Q: What can a binder do with a positively charged side chain in the middle of a largely uncharged, partly greasy surface? That is the puzzle set by a lysine on the HTH luxR-type domain-containing protein from Peptoniphilus. Here are the two chains, numbered from their first residues.
Target: MKVYVQIKEELLKKGIEQTCIENSFEIVETLTEDAILISDKIIDHKKQVTIFEDYRQAFLSTATVKLCRNVTVGELIKAIREANIGGKYIQKALEDSFIEFNQTKVEMGMLNARENILISKIIEGMSNREIGKALYLSEKTVKNNLTELYKKLNVKNRREIIKKCKFLLTENR
Starting binder, 79 residues: GVKVDKYDEYKLYVFEYVNLKPSEPKIFKVSKEEAKKVIEEAEGKENFFYWIPKIGGDPSIHVLFKEDGILKELILTKA

In silico complex, binder last:
Amino acid sequence: MKVYVQIKEELLKKGIEQTCIENSFEIVETLTEDAILISDKIIDHKKQVTIFEDYRQAFLSTATVKLCRNVTVGELIKAIREANIGGKYIQKALEDSFIEFNQTKVEMGMLNARENILISKIIEGMSNREIGKALYLSEKTVKNNLTELYKKLNVKNRREIIKKCKFLLTENR
Amino acid sequence: GVKVDKYDEYKLYVFEYVNLKPSEPKIFKVSKEEAKKVIEEAEGKENFFYWIPKIGGDPSIHVLFKEDGILKELILTKA
């Protein structure tokens, strides 16, 4: 199998290349369609292994073969083999984090438009009074709506909404 | 509305959620106009919600909505 390594960090790149050589993979200097790409960013290539530094970026990414930097030799080899056959592979450490993130995404997808707007306004740092002004609601109505939202999301207060949901919404305005 | 005008072509991922897990995606390469139409149709669905994260500097459009009792997700990325 031909492997092309496009990693910005020099020591990580060399470590991956050496691991590939030791496991009878051919390191190539040109990315061809039949080569397996190992990279620190997603590009337009079918046989791709992506290494992430950030679990949020890994979760939100559409990549099918996902690793973090702290990857074992065995995990790297499995990822390469899955990428070669167009398969899916998510490193266990990432997969464990994704369970909670998927649950939050599903919970938010079951909320109505007002409820999702309230979450967005909380993450923006708006007070109940400010939210009321923006939505043409009394402060009491906002408080009551937030209390019901807390129950639906199984959280105690607005700080816990921020902890739970900000991960998904950081760049949604 | 959701602005779908940054690229001439997009890669569209379509997921369905079963038991809190996304399906294997259906993947399409679509024109800007097809992407706009898909998003406009989703905007009319129950529980429509979207966000636009930056992943490695390139923004992507993530959309959730409910259709026929099923939670669905669309992701539009640079083609």

A: Structures and outcomes alike are computed here: every effect on binding comes from how a structure prediction model scores the interface, not from a measurement. The lysine is the target's Lys105. In the starting template, the binder's Glu73 forms a salt bridge with it, Tyr17 hydrogen-bonds to it, and Trp51 and Leu64 lie against it. Around it, the binder also meets the target's Leu60, Val106, Met108 and Leu168.

Q: Take the strand residue Phe49 first. What happens in the mutant with Phe49 to His and, at the chain's end, Ala79 to Gly?

A: It is predicted to bind more weakly, so the template stays. Phe49 rests against the target's Met108, Asn116 and Leu169. His49 gains hydrogen bonds to Asn116 and the backbone of Met108, but loses the packing against Met108 and Leu169. A likely reason is that a polar ring suits this greasy spot less well. Ala79 has only a faint contact with Asp44, and Gly79 has none.

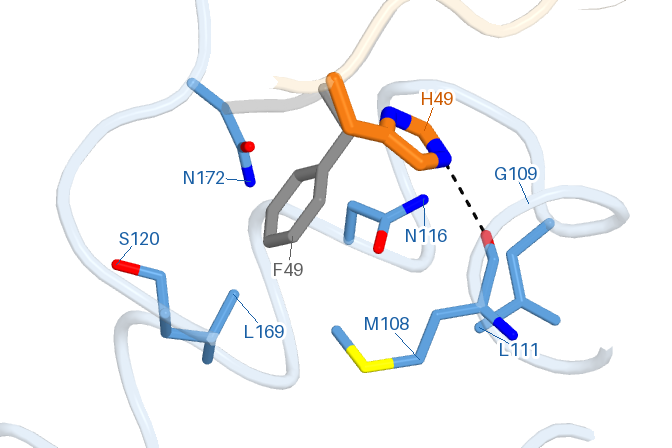
Phe49 to His, with the old side chain in gray, the new one in orange and target residues including Met108, Gly109 and Asn116 in blue. Throughout, dashed lines are the polar contacts of just the one model drawn; the discussion ignores those that don't recur across predictions.

Q: Next, a mutant pairs Glu24 to Arg, in a loop, with Leu71 to Asn, on the last strand. How does it fare?

A: This one is expected to hurt badly, and the template is kept. Glu24 forms a salt bridge with the target's Lys88, while Leu71 covers Val106 and Gly109. With both changed, the model finds no dependable placement for the binder, so there are no new contacts to compare. Arg24 would set positive charge against positive charge at Lys88, a plausible cause, but the share due to Asn71 is unknown.

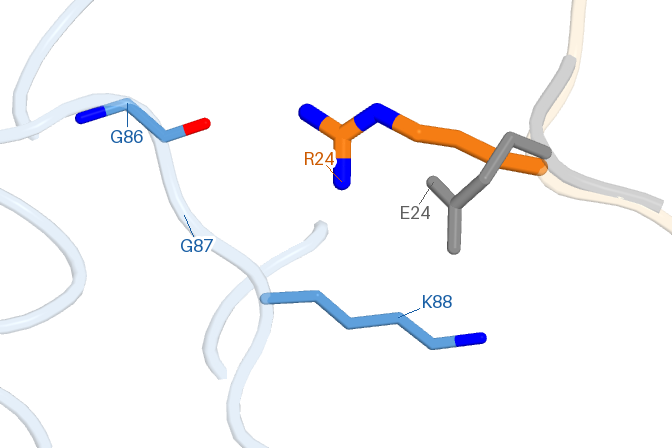
Glu24 to Arg, laid onto the earlier design's pose, near the target's Gly86, Gly87 and Lys88.

Q: What about two loop changes together, Leu20 to Lys and Ile52 to Arg?

A: The pair is predicted to bind more tightly, and both changes enter the template. Lys20 keeps Leu20's contact with the target's Val106, perhaps because lysine's carbon chain is itself greasy. Ile52 only grazes Glu171, and Arg52 has no steady contact. Elsewhere, Tyr17 and Pro22 now meet Asn102, while His62 and Ile75 lose contacts with Leu60 and Thr62. Neither change can claim the gain alone.

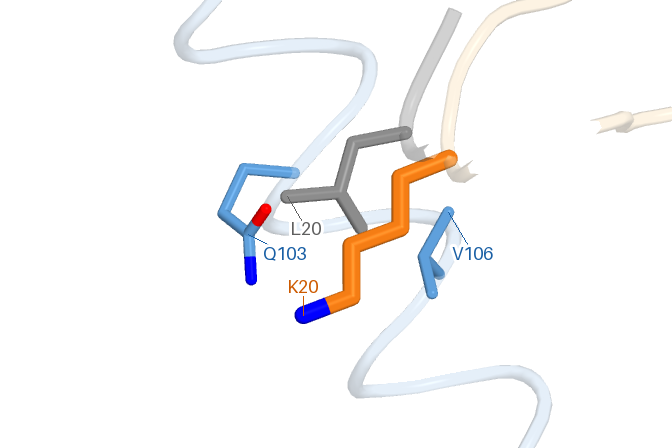
Leu20 to Lys beside the target's Gln103 and Val106.

Q: Pro22 now touches Asn102. What if it changes to Tyr, while Trp51 on strand 3 changes to Ala?

A: The predicted binding is far weaker, and the template stands. Trp51 lies against the target's Leu168 and Leu169, and its side chain hydrogen-bonds to the backbone of Leu168. The mutant yields no trustworthy pose. Alanine is too small to replace tryptophan's broad surface, which probably matters, though Tyr22 may contribute as well.

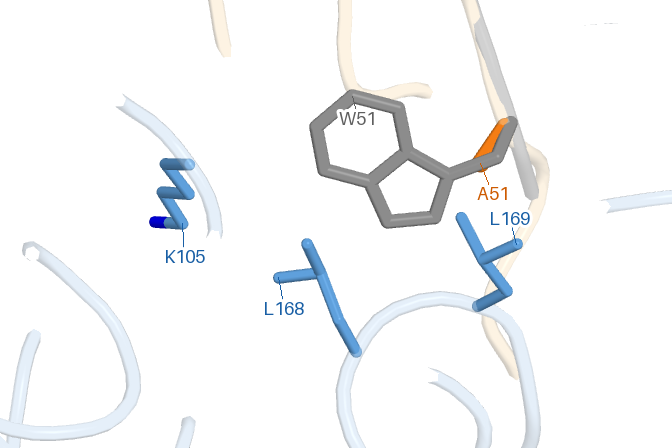
Trp51 to Ala, laid onto the earlier design's pose, with the target's Lys105, Leu168 and Leu169.

Q: Consider two trims of greasy side chains: Phe15 to Leu on strand 1 and Leu64 to Val on strand 4.

A: Almost nothing changes in the predicted binding, and the template is retained. Phe15 touches the target's Phe59 and Leu60; Leu15 keeps only Phe59. Val64 loses Leu64's contact with Lys105, probably because it is shorter. Tyr17 regains a hydrogen bond to Lys105, which may offset some of the loss.

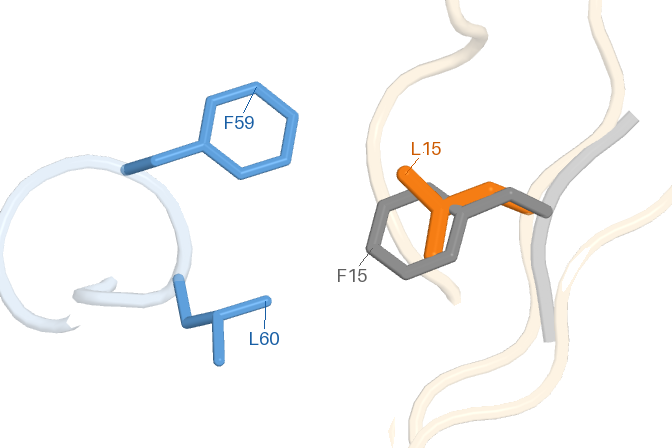
Phe15 to Leu beside the target's Phe59 and Leu60.

Q: Does the site accept more grease at Asn47, in a loop, and Lys66, on strand 4? The mutant has Asn47 to Leu and Lys66 to Ile.

A: It is expected to hurt severely, so neither change is carried forward. Asn47's side chain hydrogen-bonds to the backbone of the target's Gly109, whereas Lys66 makes only slight contact with Gly109 and Met110. No reliable pose survives. Leucine cannot form asparagine's hydrogen bond, a likely part of the problem, but the pair leaves Ile66's role open.

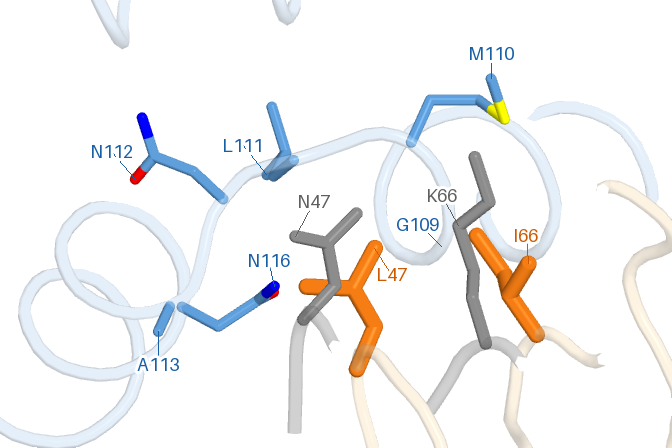
Asn47 to Leu and Lys66 to Ile near the target's Gly109, Met110 and Leu111.

Q: Now two lysines, Trp51 to Lys and Pro53 to Lys, the second in the loop after strand 3.

A: Much weaker binding is predicted, and the template holds. Trp51 still covers Leu168 and Leu169 and bonds to the backbone of Leu168; Pro53 lies against the target's Arg56. The model cannot place the mutant with confidence. Swapping an aromatic ring for a charged chain beside two leucines probably costs contact, though Lys53 also brings a positive charge near Arg56.

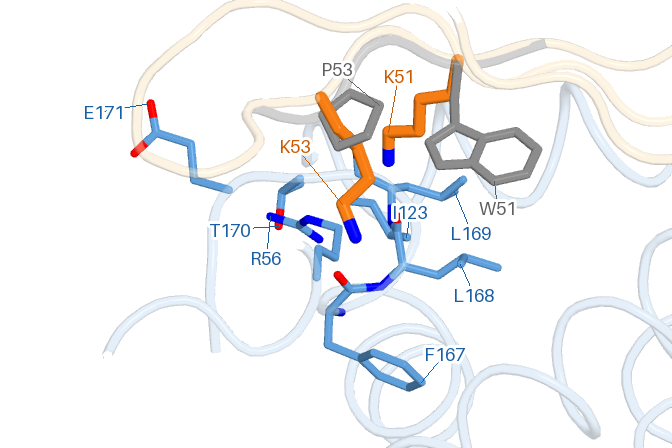
Trp51 to Lys and Pro53 to Lys, laid onto the earlier design's pose, near the target's Arg56, Leu168 and Leu169.

Q: What of Pro22 to Lys with Lys66 to Ala?

A: Binding is again predicted to be far weaker, and the template remains. Pro22 rests on the target's Asn102, and Lys66 has only its light touch on Gly109 and Met110. Once more the pose is not dependable. These modest contacts do not explain so large a drop, nor show which change causes it.

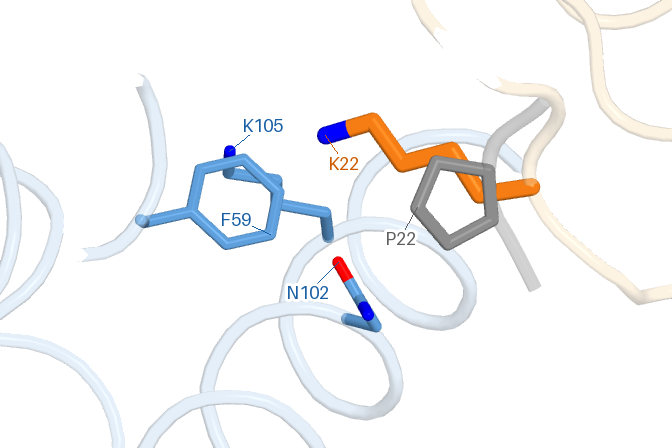
Pro22 to Lys, laid onto the earlier design's pose, with the target's Phe59, Asn102 and Lys105.

Q: Phe15 to Leu returns, this time with Ile75 to Val on strand 5. Does the new partner matter?

A: It seems to: this mutant is expected to hurt greatly, and the template is unchanged. Phe15 loses its contacts with the target's Phe59 and Leu60, and Ile75 loses its contact with Leu60. Since Leu15 is nearly neutral beside Val64, suspicion falls on Val75, whose shorter side chain may reach less far. A joint effect is still possible.

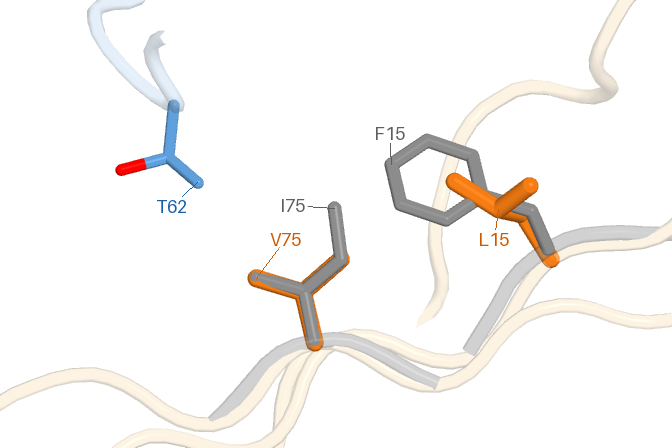
Ile75 to Val and Phe15 to Leu, with the old binder laid onto the new pose, near the target's Thr62.

Q: Try the same two strands with other residues: Phe15 to Tyr and Lys66 to Leu.

A: Tighter binding is predicted, and both changes join the template. Tyr15 gives up Phe59 and Leu60 for a slight contact with Thr62. Leu66 settles against the target's Met110, a sensible match of greasy with greasy. Asn47 also gains contact with Leu111, while Lys54 loses Glu171. The contacts favor Leu66 as the helpful part, but the pair does not prove it.

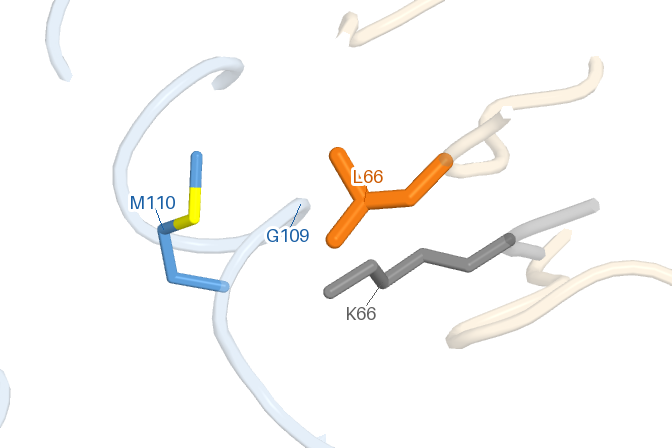
Lys66 to Leu beside the target's Gly109 and Met110.

Q: The template has Lys20 and Trp51. What if they become Thr and Met?

A: The mutant is expected to hurt, and the template keeps both residues. Thr20 trades Val106 for Gln103. Trp51 touches Lys105, Leu168 and Leu169 and bonds to the backbone of Leu168; Met51 retains only the contact with Leu168. Methionine is greasy but lacks the flat ring system, which may be why it covers less. The backbone of Gly56 also loses its hydrogen bond to the target's Gln57, although His62 regains Leu60.

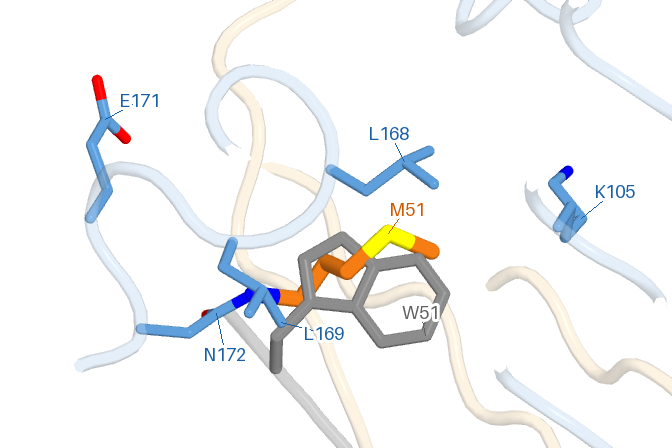
Trp51 to Met near the target's Lys105, Leu168 and Leu169.

Q: Next come Tyr13 to His on strand 1 and Val30 to Leu on strand 2, which has no steady contact with the target.

A: This mutant is predicted to bind more tightly, and both changes are carried forward. His13 stays against the target's Thr62 but drops Tyr13's hydrogen bond to it. Leu30, like Val30, has no steady target contact. His62 regains Leu60, while Glu24 loses its salt bridge with Lys88. The contacts do not clearly explain the gain or divide it between the two.

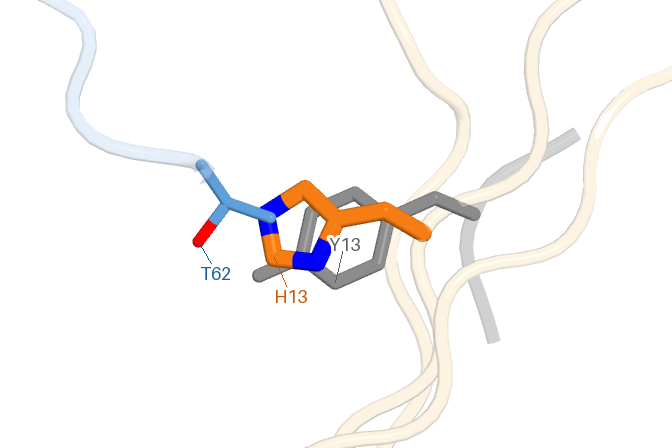
Tyr13 to His beside the target's Thr62.

Q: Phe49 comes up again, now changed to Ser, together with Ile75 to His.

A: The prediction is much weaker binding, and the template stays put. Phe49 covers the target's Met108 and Asn116; Ser49 reaches only Asn116, probably because it is so small. Ile75 gives up Thr62, and His75 has just a marginal contact with Lys105. Trp51 loses Phe167 too. Both positions lose packing, so the blame cannot be divided.

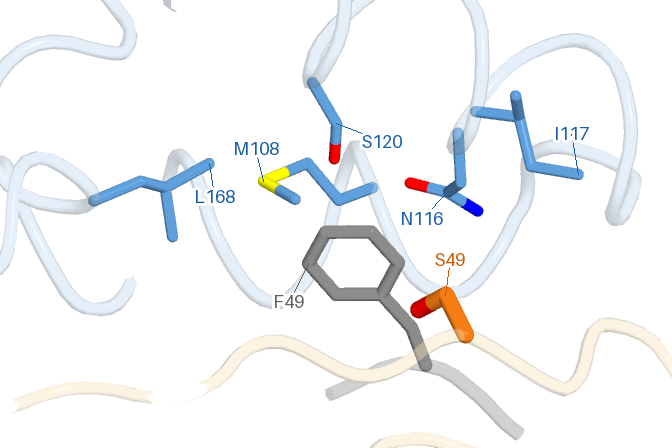
Phe49 to Ser near the target's Met108, Asn116 and Leu168.

Q: Could a larger side chain serve at Asn47? This mutant has Asn47 to Tyr and Pro53 to Ile.

A: It is expected to hurt strongly, and the template is kept. Asn47 hydrogen-bonds to the backbone of the target's Gly109 and Leu111 and sits against Leu111, while Pro53 covers Leu60. The mutant has no pose worth reading. Tyrosine's bulk may not fit where compact asparagine does, but Ile53 could share the fault.

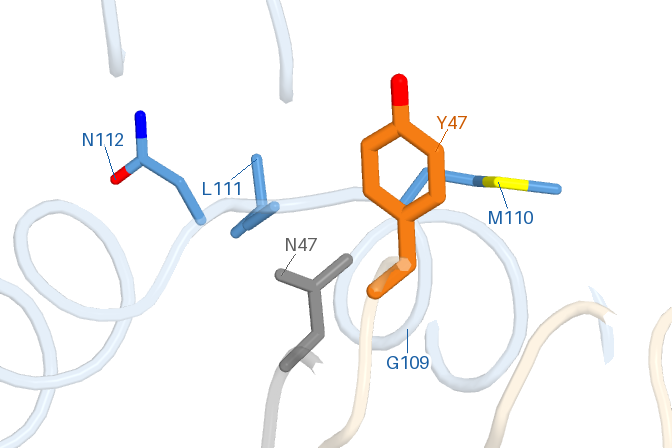
Asn47 to Tyr near the target's Gly109, Met110 and Leu111.

Q: What if Trp51 stays aromatic, as Tyr, while Ile75 becomes Lys?

A: Far weaker binding is predicted, and the template is not replaced. Tyr51 swaps Phe167 for Lys105, with a new hydrogen bond, and keeps Leu168. Lys75 retains only light contact around Leu60, Ser61 and Thr62, where a charge gains no evident partner. The whole pose shifts, and His13, Asn47 and Lys54 lose contacts, so the damage cannot be pinned on one change.

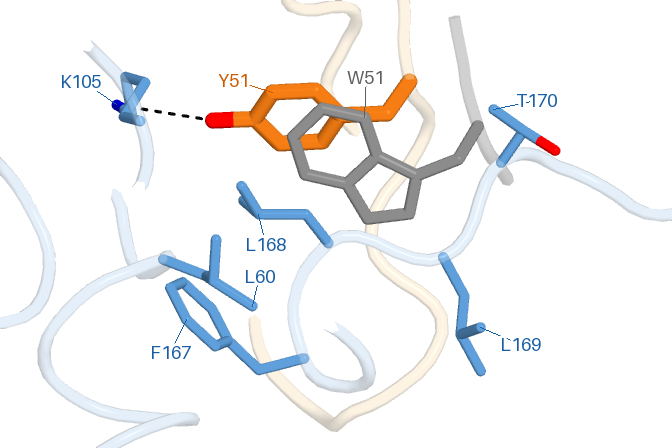
Trp51 to Tyr near the target's Lys105, Phe167 and Leu168.

Q: And two conservative swaps, Lys20 to Arg and Phe49 to Tyr?

A: They are expected to hurt a great deal together, and the template survives. Arg20 keeps Gln103 and Val106, and adds a hydrogen bond to Gln103 and a salt bridge with the target's Glu107. Tyr49, however, loses Met108 and keeps Asn116; its added polar group may suit the greasy spot poorly. Tyr17 also loses Asn102, and Trp51 loses Phe167. The new polar contacts do not rescue the mutant.

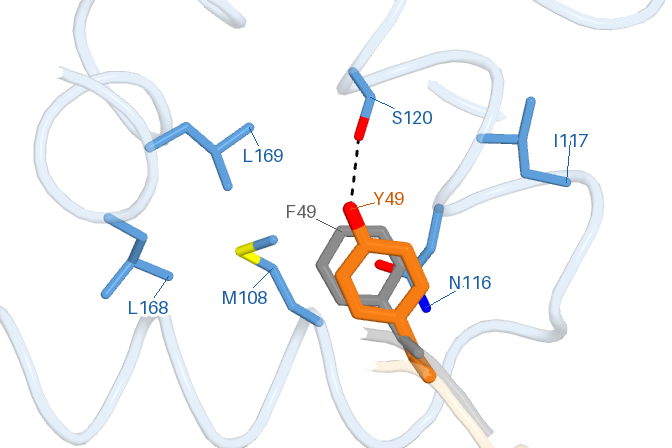
Phe49 to Tyr near the target's Met108, Asn116 and Leu168.

Q: Suppose Lys20 becomes Gly and Pro53 becomes Asp, which could pair with the target's Arg56.

A: Asp53 does form that salt bridge, yet the mutant is predicted to bind more weakly and the template stays. Pro53's contact with Leu60 is gone, and Gly20, with no side chain to offer, only skims Asn102 and Val106. The backbones of Lys54 and Gly56 both lose their hydrogen bonds to Gln57. One new charge pair apparently does not repay these losses.

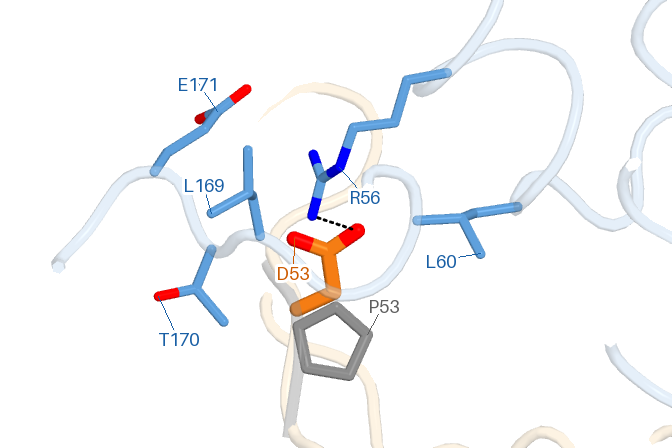
Pro53 to Asp near the target's Arg56, Leu60 and Glu171.

Q: That leads back to Lys105. What if its partner Glu73 becomes Leu, while Glu24 becomes Trp?

A: Binding is predicted to be far weaker, and neither change is kept. Glu73 packs against Lys105 and forms a salt bridge with it; Glu24 has only a slight contact with Lys88. The model gives no dependable pose. Leucine cannot answer lysine's charge, a probable cause, though Trp24 may add to the harm.

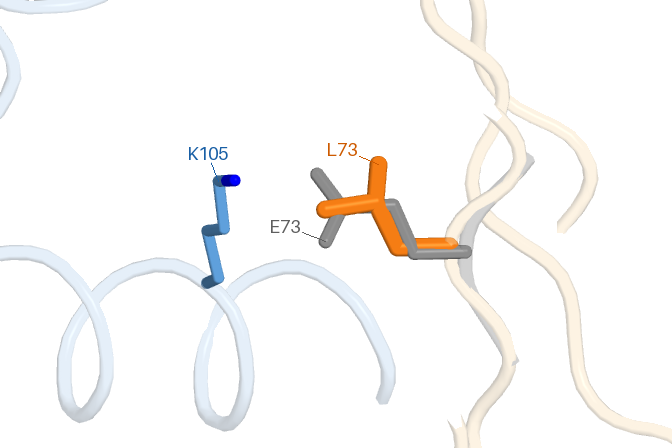
Glu73 to Leu, laid onto the earlier design's pose, beside the target's Lys105.

Q: Which design stands at the end, then?

A: The best is the template carrying Tyr13 to His, Phe15 to Tyr, Leu20 to Lys, Val30 to Leu, Ile52 to Arg and Lys66 to Leu. It is predicted to bind far more tightly than the start.
Final binder: GVKVDKYDEYKLHVYEYVNKKPSEPKIFKLSKEEAKKVIEEAEGKENFFYWRPKIGGDPSIHVLFLEDGILKELILTKA

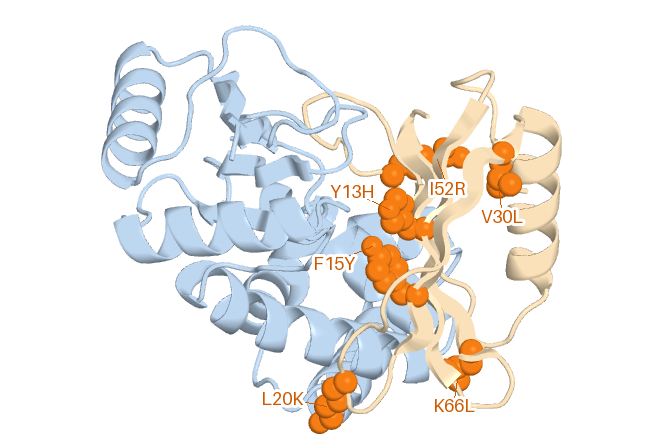
The whole final complex, with the target in pale blue, the binder in pale orange and the side chains that differ from the start as orange spheres.

Q: What, finally, does this target want from a binder?

A: The predictions favor an acid at position 73 to answer Lys105, with Tyr17 and Leu64 nearby. They favor large aromatic residues at two places: Phe49 against Met108 and Asn116, and Trp51 against Phe167 and Leu168. Every replacement tried at either fares worse, though always with a second change. Position 47 wants a compact side chain that can hydrogen-bond to the backbone of Gly109 and Leu111, as asparagine does. Position 66 appears to welcome leucine against Met110, while position 20 does best with lysine, whose chain lies along Gln103 and Val106. Proline at 22 and 53 and isoleucine at 75 are best left alone, since all mutants changing them lose ground, again in pairs. The backbone hydrogen bonds from Lys54 and Gly56 to Gln57 also seem worth preserving. What to avoid is shrinking the aromatics, placing charge or extra polarity against the greasy patches, and counting on a new salt bridge or hydrogen bond to make up for lost packing.